Interviewer: The binder covers a patch of helices, strands and loops on the bacterial protein RlfB. The target sequence is: MTLPPFLNLPDEAAYRAHFNANFVHAEVTTHHGIRVHFKEADFGHAFFESTQRNGVKDQFSADRSQRMDWILHTINDANADWYKGWIRRTKTYDSTRSVAVACGDFVVVLRFHARRDGQLAANFMTCYFADNSIGKIRQSPAWALEECRTALGV

The starting minibinder is: MNRLERLFEKFRDADQADAKDLQRQILDAAEEQGISPEEFLDYADDYLTDDPYGNDKDFNLEAFLSQ

The predicted pose of the binder on its target:
């Protein structure tokens, strides 16, 4: 498994500009050709830490941000491993929500939906380096494209 | 998607300045819907943590409630 070099930018503003230009305002797809949408607000969730552990992301993380280009690599790699999402509230694995895509220990989390034109699309939810939990993630049932399509009626 | 889920999504995406007001709305919605403490924890964990298996990495309920 080969991930790209770390992204080394001078500050939070530079990382935010890179995210907006290369993810929010770009056409990003998975290796299946599925469009993945990124929102400007995703930056404040995916690349910040919660120092008070109260659900509020209050501190910029260069450590998280240096892996930003790993997102594109991971969703474009046909050899990346795709897993159904675990939903704690229902205690079920879901083929459309919290779907985890793993390259090594790096995880990208997606949520799928059906567009009005009947095309499958995804929203980027978050990403993280899953060092201690990667084994549990990789024990999840495999995600399958056709199962996801069936669940969303596309 | 129910009102509580929509509020958690807003909280997840919110700037810090809006977080306290959204937290109040979340708690009000949970009370109005009769959500048990256990179910509330599962909602919060599903929306506010990144790693579903990384026990409370970004979230602690006591910390959430006291903000």
């Amino acid at each position: 498994m080969t991930l790209p070099p770390f992204l080394n930018l001078p500050d939070e503003a530079a990382y935010r500009a890179h995210f907006n230009a290369n993810f929010v305002h770009a056409e990003v797809t998975t290796h299946h050709g599925i469009r993945v949408h990124f929102k400007e607000a995703d930056f404040g969730h995916a690349f910040f830490e919660s120092t008070q552990r109260n659900g509020v992301k209050d501190q910029f993380s260069a450590d998280r941000s240096q892996r930003m280009d790993w997102i594109l690599h991971t969703i474009n790699d046909a050899n990346a491993d795709w897993y159904k999402g675990w939903i704690r509230r229902t205690k079920t694995y879901d083929s459309t929500r919290s779907v985890a895509v793993a390259c090594g220990d790096f995880v990208v989390v997606l949520r799928f939906h059906a567009r009005r034109d009947g095309q499958l699309a995804a929203n980027f939810m978050t990403c993280y380096f899953a060092d201690n939990s990667i084994g549990k993630i990789r024990q999840s049932p495999a995600w399958a494209l056709e199962e996801c399509r069936t669940a969303l009626g596309v | 998607m129910n009102r509580l889920e929509r509020l958690f999504e807003k909280f997840r995406d919110a700037d810090q300045a809006d977080a306290k007001d959204l937290q109040r709305q979340i708690l009000d919605a949970a009370e109005e819907q009769g959500i048990s403490p256990e179910e509330f924890l599962d909602y919060a964990d599903d929306y506010l943590t990144d790693d579903p298996y990384g026990n409370d990495k970004d979230f602690n309920l006591e910390a959430f409630l006291s903000q």

What is that surface like?

Designer: It mixes arginines and lysines with aromatic and aliphatic side chains. Every structure and outcome here is computed, and none is measured.

Interviewer: One candidate puts serine in place of the binder's Leu48, which grazes target His45 and Gly55, and aspartate in place of Tyr53, which packs on target Trp86, Lys136 and Ile137. True or false: relative to the start, this is predicted to favor binding.

Designer: False; it disfavors it. Ser48 only grazes His45, and Asp53 trades its hydrophobic neighbors for target Ser133. Losing that packing probably hurts, though the substitutions aren't separated.

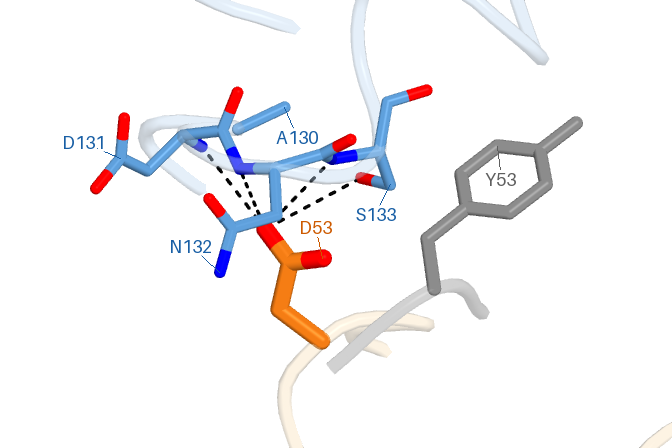
Aspartate (orange) in place of Tyr53 (gray, overlaid), near target Asn132 and Ser133 (blue). Each close-up shows one of several predicted models, with close polar atoms joined by dashes; only those that persist from model to model count as bonds in the text.

Interviewer: Take glutamate in place of Asp13, salt-bridged to target Lys39, and leucine in place of Gln67, hydrogen-bonded to target Asn54. Tell me if predicted binding is compromised.

Designer: No, it strengthens, and this becomes the running best. Glu13 keeps the same contacts. Leu67 loses the hydrogen bond but packs on target Asn54 and Val56, a nonpolar contact that may explain the gain.

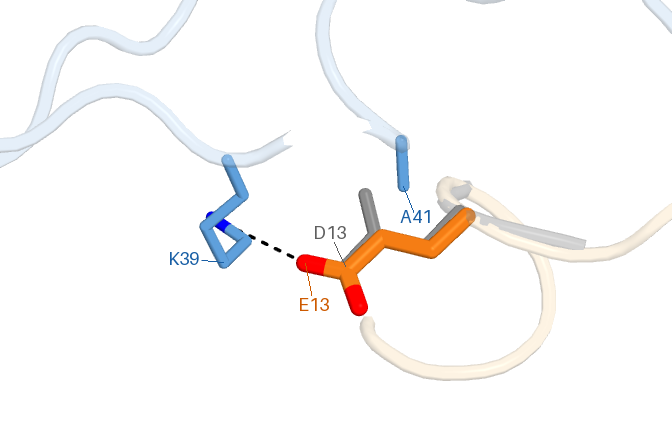
Glutamate in place of Asp13, with target Lys39 and Ala41.

Interviewer: Besides packing, Tyr53 now hydrogen-bonds to target Tyr93 and Ser140, while binder Asn60 lies against target Arg53. Is predicted binding lower or higher with methionine in place of Tyr53 and glutamate in place of Asn60?

Designer: Essentially the same, so neither stays. Met53 keeps the hydrophobic packing, apparently the important part, and Glu60 adds a salt bridge to Arg53 without net benefit.

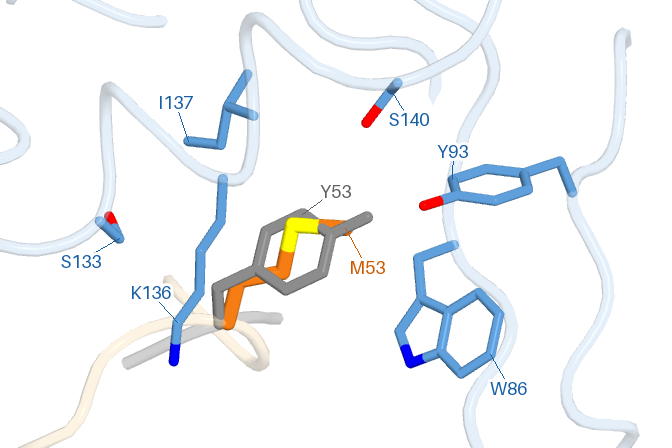
Methionine in place of Tyr53, with target Trp86, Lys136 and Ile137.

Interviewer: Consider methionine in place of Tyr43, which rests on target Arg89, and isoleucine in place of Asp58, which brushes target Ser50 and Arg53. True or false: the predictions favor this over the running best.

Designer: False; it fares far worse, with no reliable placement on the target. Perhaps the arginine needs an aromatic partner, or the binder's loop needs its aspartate.

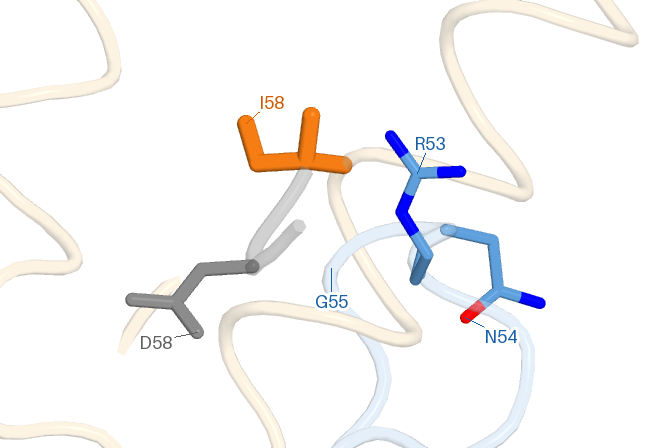
Isoleucine in place of Asp58, overlaid on the earlier pose near target Arg53, Asn54 and Gly55.

Interviewer: Next is tryptophan in place of Phe11, which packs on target Gly55 and Val56, and methionine in place of Glu13, the partner of target Lys39. Does that compromise modelled binding?

Designer: Yes, severely. Trp11 keeps the packing and hydrogen-bonds to Gly55's backbone, but Met13 cannot form the salt bridge. The lost charge or the larger ring could be responsible.

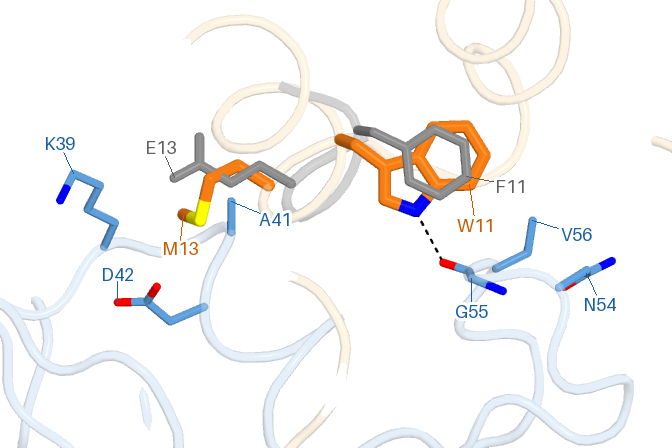
Tryptophan in place of Phe11 and methionine in place of Glu13, with target Lys39, Gly55 and Val56.

Interviewer: Binder Pro52 hydrogen-bonds through its backbone to target Arg88. Is predicted binding lower or higher with aspartate in place of Pro52 and phenylalanine in place of Tyr53, the ring against target Trp86?

Designer: Neither, so the running best stands. Asp52 keeps the backbone bond, and Phe53 keeps the packing. The tyrosine's hydrogen bonds seem dispensable.

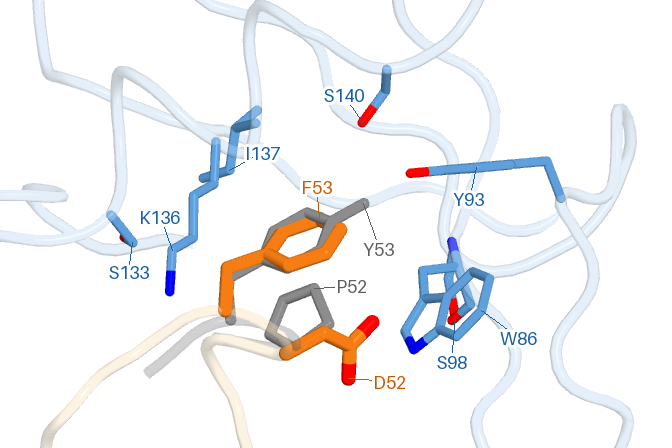
Aspartate in place of Pro52 and phenylalanine in place of Tyr53, with target Trp86, Lys136 and Ile137.

Interviewer: Take aspartate in place of Glu13, beside target Lys39; leucine in place of Glu31, which has no steady target contact; and serine in place of Asn60, against target Arg53. True or false: this should favor binding.

Designer: False; predicted binding is about unchanged, and none is kept. Asp13 holds the salt bridge, and Leu31 stays off the interface. Ser60 retains the backbone-to-backbone bond with Arg53, which likely explains this position's tolerance.

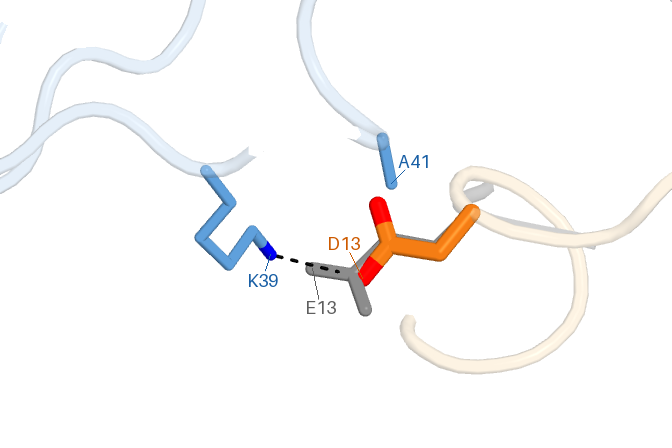
Aspartate in place of Glu13, with target Lys39 and Ala41.

Interviewer: Now glutamine in place of Met1, which grazes target Arg111; isoleucine in place of Gln16, on target Val56 and Asp58; and arginine in place of Leu48, on target Gly55. Tell me if predicted binding suffers.

Designer: It does, heavily. Gln1 makes no steady contact and Ile16 keeps its neighbors, but Arg48 sits near target Arg88, whose backbone bond to binder Asp46 disappears. Charge repulsion is a plausible cause.

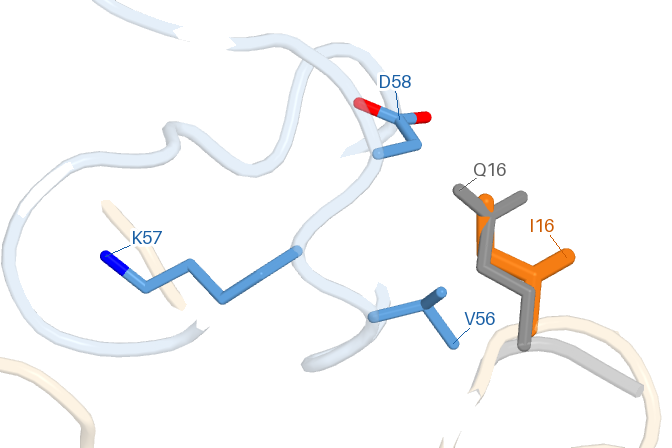
Isoleucine in place of Gln16, with target Val56, Lys57 and Asp58.

Interviewer: Is predicted binding lower or higher with aspartate in place of Glu13, the partner of target Lys39, and glutamate in place of Leu41, which has no steady target contact?

Designer: Higher, and both enter the running best. Asp13 keeps the same partners and Glu41 gains none, so contacts don't explain it. Extra negative charge might suit this basic surface.

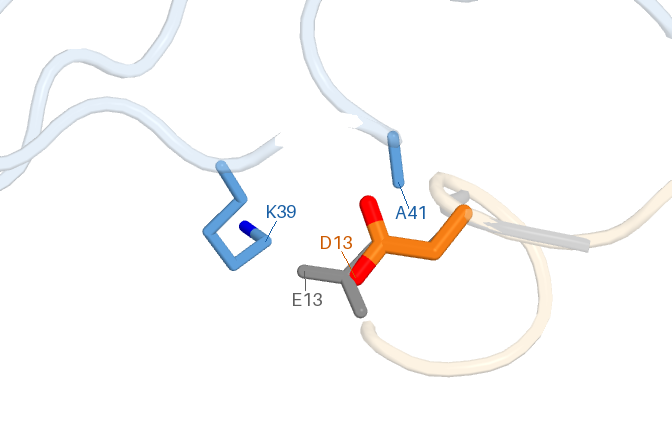
Aspartate in place of Glu13, beside target Lys39 and Ala41.

Interviewer: Consider isoleucine in place of Asp45, salt-bridged to target Arg88; tryptophan in place of Tyr53, against target Trp86; and glycine in place of Asn55, which brushes target Asn132. True or false: the predictions favor this over the running best.

Designer: True, and all three carry forward. Trp53 keeps the packing, extends it to target Gly85 and Ala100, and hydrogen-bonds to target Ser140. Ile45 packs on Arg88, which now pairs with binder Asp42, and Gly55 of the binder grazes that arginine. The broader ring may fill its site better, but no substitution earns the credit alone.

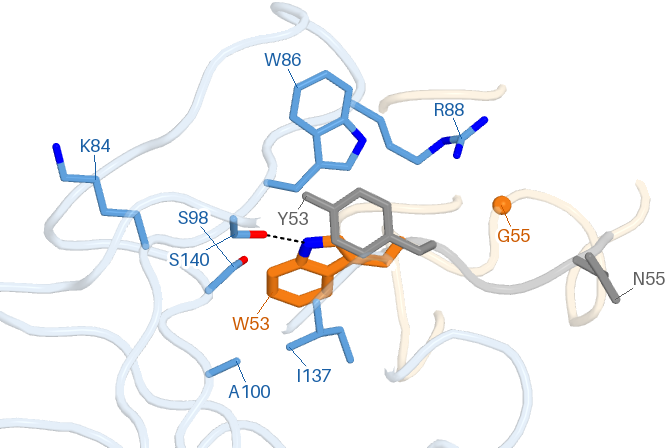
Tryptophan in place of Tyr53 and glycine in place of Asn55, with target Trp86, Arg88, Ala100 and Ile137.

Interviewer: Binder Arg12 packs on and hydrogen-bonds to target His45 and Met125. Take threonine in place of Arg12, arginine in place of Ile45, on target Arg88, and glutamate in place of Asn60, on target Arg53. Is modelled binding compromised?

Designer: Yes, badly; no dependable complex emerges. Glu60 is tolerated in an earlier candidate, so I suspect threonine's short reach or the new arginine facing Arg88.

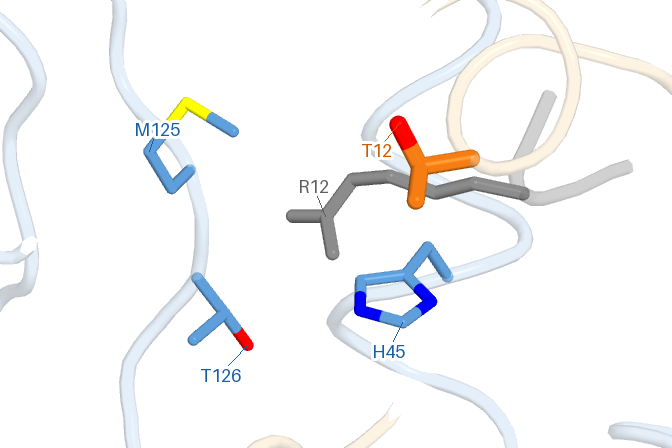
Threonine in place of Arg12, with target His45, Met125 and Thr126.

Interviewer: Is predicted binding lower or higher with valine in place of Glu9, salt-bridged to target Arg111, and glutamine in place of Lys57, whose backbone bonds to target Arg53?

Designer: About the same, so neither is adopted. Gln57 keeps the backbone bond. Val9 loses the salt bridge, which apparently contributes little.

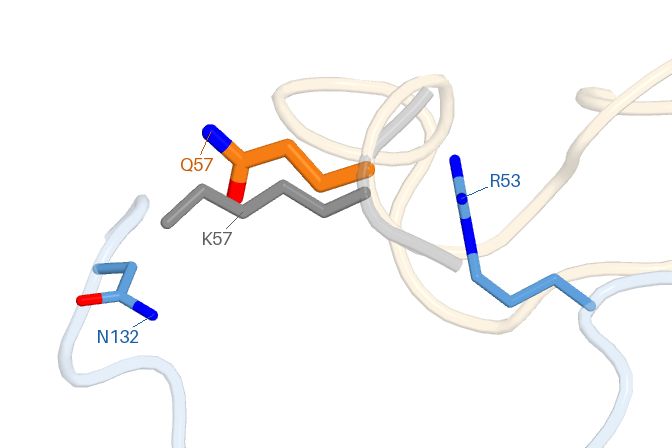
Glutamine in place of Lys57, with target Arg53 and Asn132.

Interviewer: Next, phenylalanine in place of Tyr47, hydrogen-bonded to target Arg97, and methionine in place of Leu67, on target Asn54 and Val56. True or false: this should favor binding.

Designer: False; predicted binding holds level, and the running best stays. Phe47 loses its contact at little apparent cost, while Met67 supplies similar nonpolar packing.

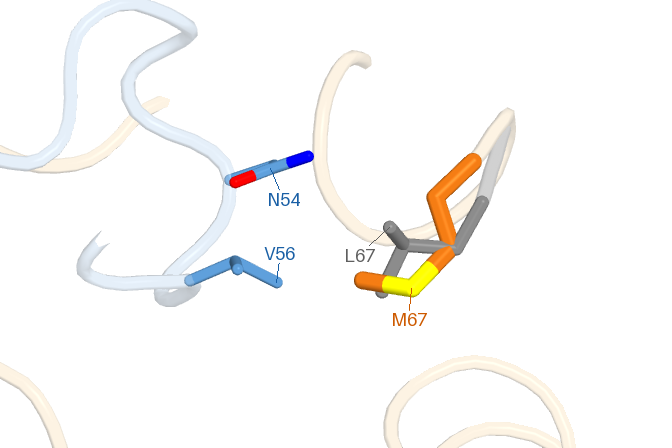
Methionine in place of Leu67, with target Asn54 and Val56.

Interviewer: Tell me if predicted binding is compromised by glutamate in place of Asp13, beside target Lys39, and aspartate in place of Phe64, which packs on target Asn54.

Designer: Yes, greatly, and the binder's position becomes uncertain. Glu13 is compatible with earlier designs, which points toward Asp64. Replacing a ring with a charge could disrupt both the contact and the binder's fold.

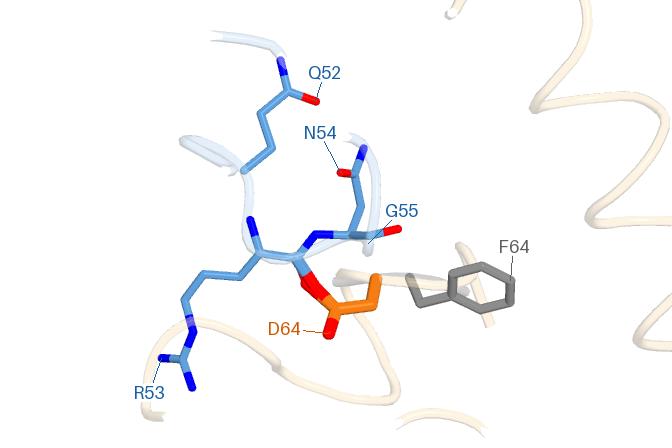
Aspartate in place of Phe64, with target Arg53, Asn54 and Gly55.

Interviewer: Is predicted binding lower or higher with isoleucine in place of Phe11, on target Gly55 and Val56, and glutamine in place of Phe59, on target Asn54 and Gly55?

Designer: Much lower, with no convincing bound arrangement. Both rings cover the same target loop, and glycine's exposed backbone probably suits a flat partner. Either loss could be responsible.

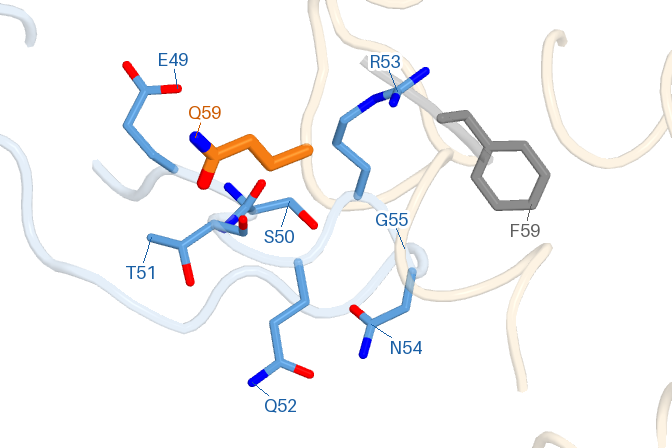
Glutamine in place of Phe59, overlaid on the earlier pose near target Arg53, Asn54 and Gly55.

Interviewer: Binder Asp50 forms salt bridges with target Lys57 and Arg64 and hydrogen bonds with target His45 and Thr126. Take tryptophan in place of Asp50, glutamine in place of Asp42, paired with target Arg88 and Lys91, and aspartate in place of Pro52, on Arg88. True or false: the predictions favor this.

Designer: False; it is far worse. Trp50 packs on target Arg64, Thr126 and Tyr128 but loses the polar network. Gln42 loses its salt bridges, and Asp52 its backbone bond. Since Asp52 is tolerated earlier, the missing acids at 42 and 50 are likelier culprits.

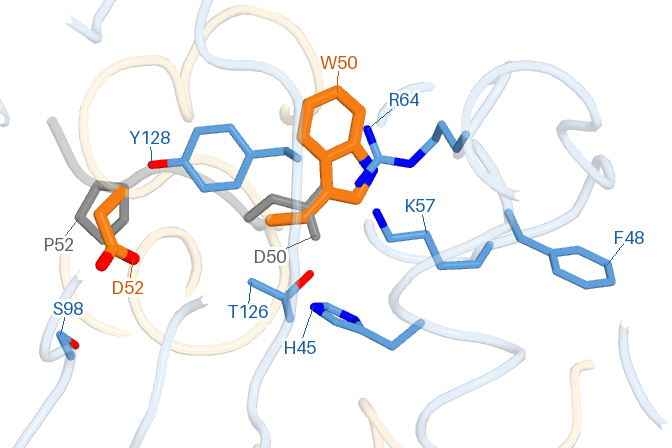
Tryptophan in place of Asp50 and aspartate in place of Pro52, with target His45, Lys57, Arg64 and Tyr128.

Interviewer: Which design is best overall?

Designer: The one carrying Glu41, Ile45, Trp53, Gly55 and Leu67, with Asp13 restored. It has a confidently modelled interface and is predicted to bind far better than the start. Its sequence is: MNRLERLFEKFRDADQADAKDLQRQILDAAEEQGISPEEFEDYAIDYLTDDPWGGDKDFNLEAFLSL

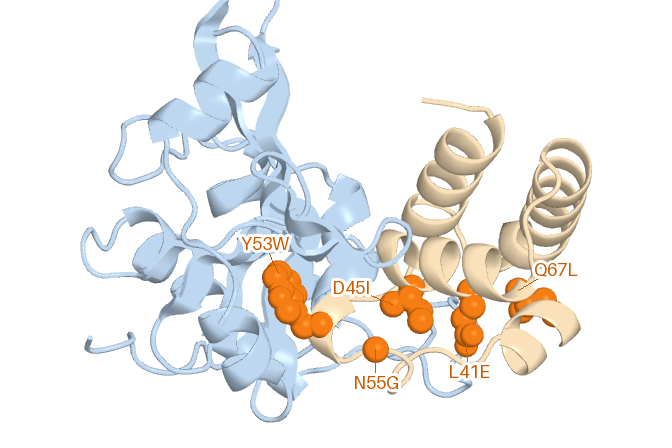
The final complex, with the target pale blue, the binder pale orange and side chains that differ from the start as orange spheres.

Interviewer: What does this target want from a binder?

Designer: The predictions favor a large hydrophobic side chain at binder position 53, against target Trp86 and Ile137. They favor phenylalanines at 11, 59 and 64, plus leucine or methionine at 67, over the target loop from Asn54 to Val56. Acids suit 13, 42 and 50, facing the target's lysines and arginines, and Arg12 reaches target His45 and Met125.

Binder positions 9, 47, 57 and 60 look tolerant. Because the substitutions come in groups, the cautions are inferences: avoid positive charge near target Arg88, small polar residues at the aromatic positions, and trading Asp50's network for bulk.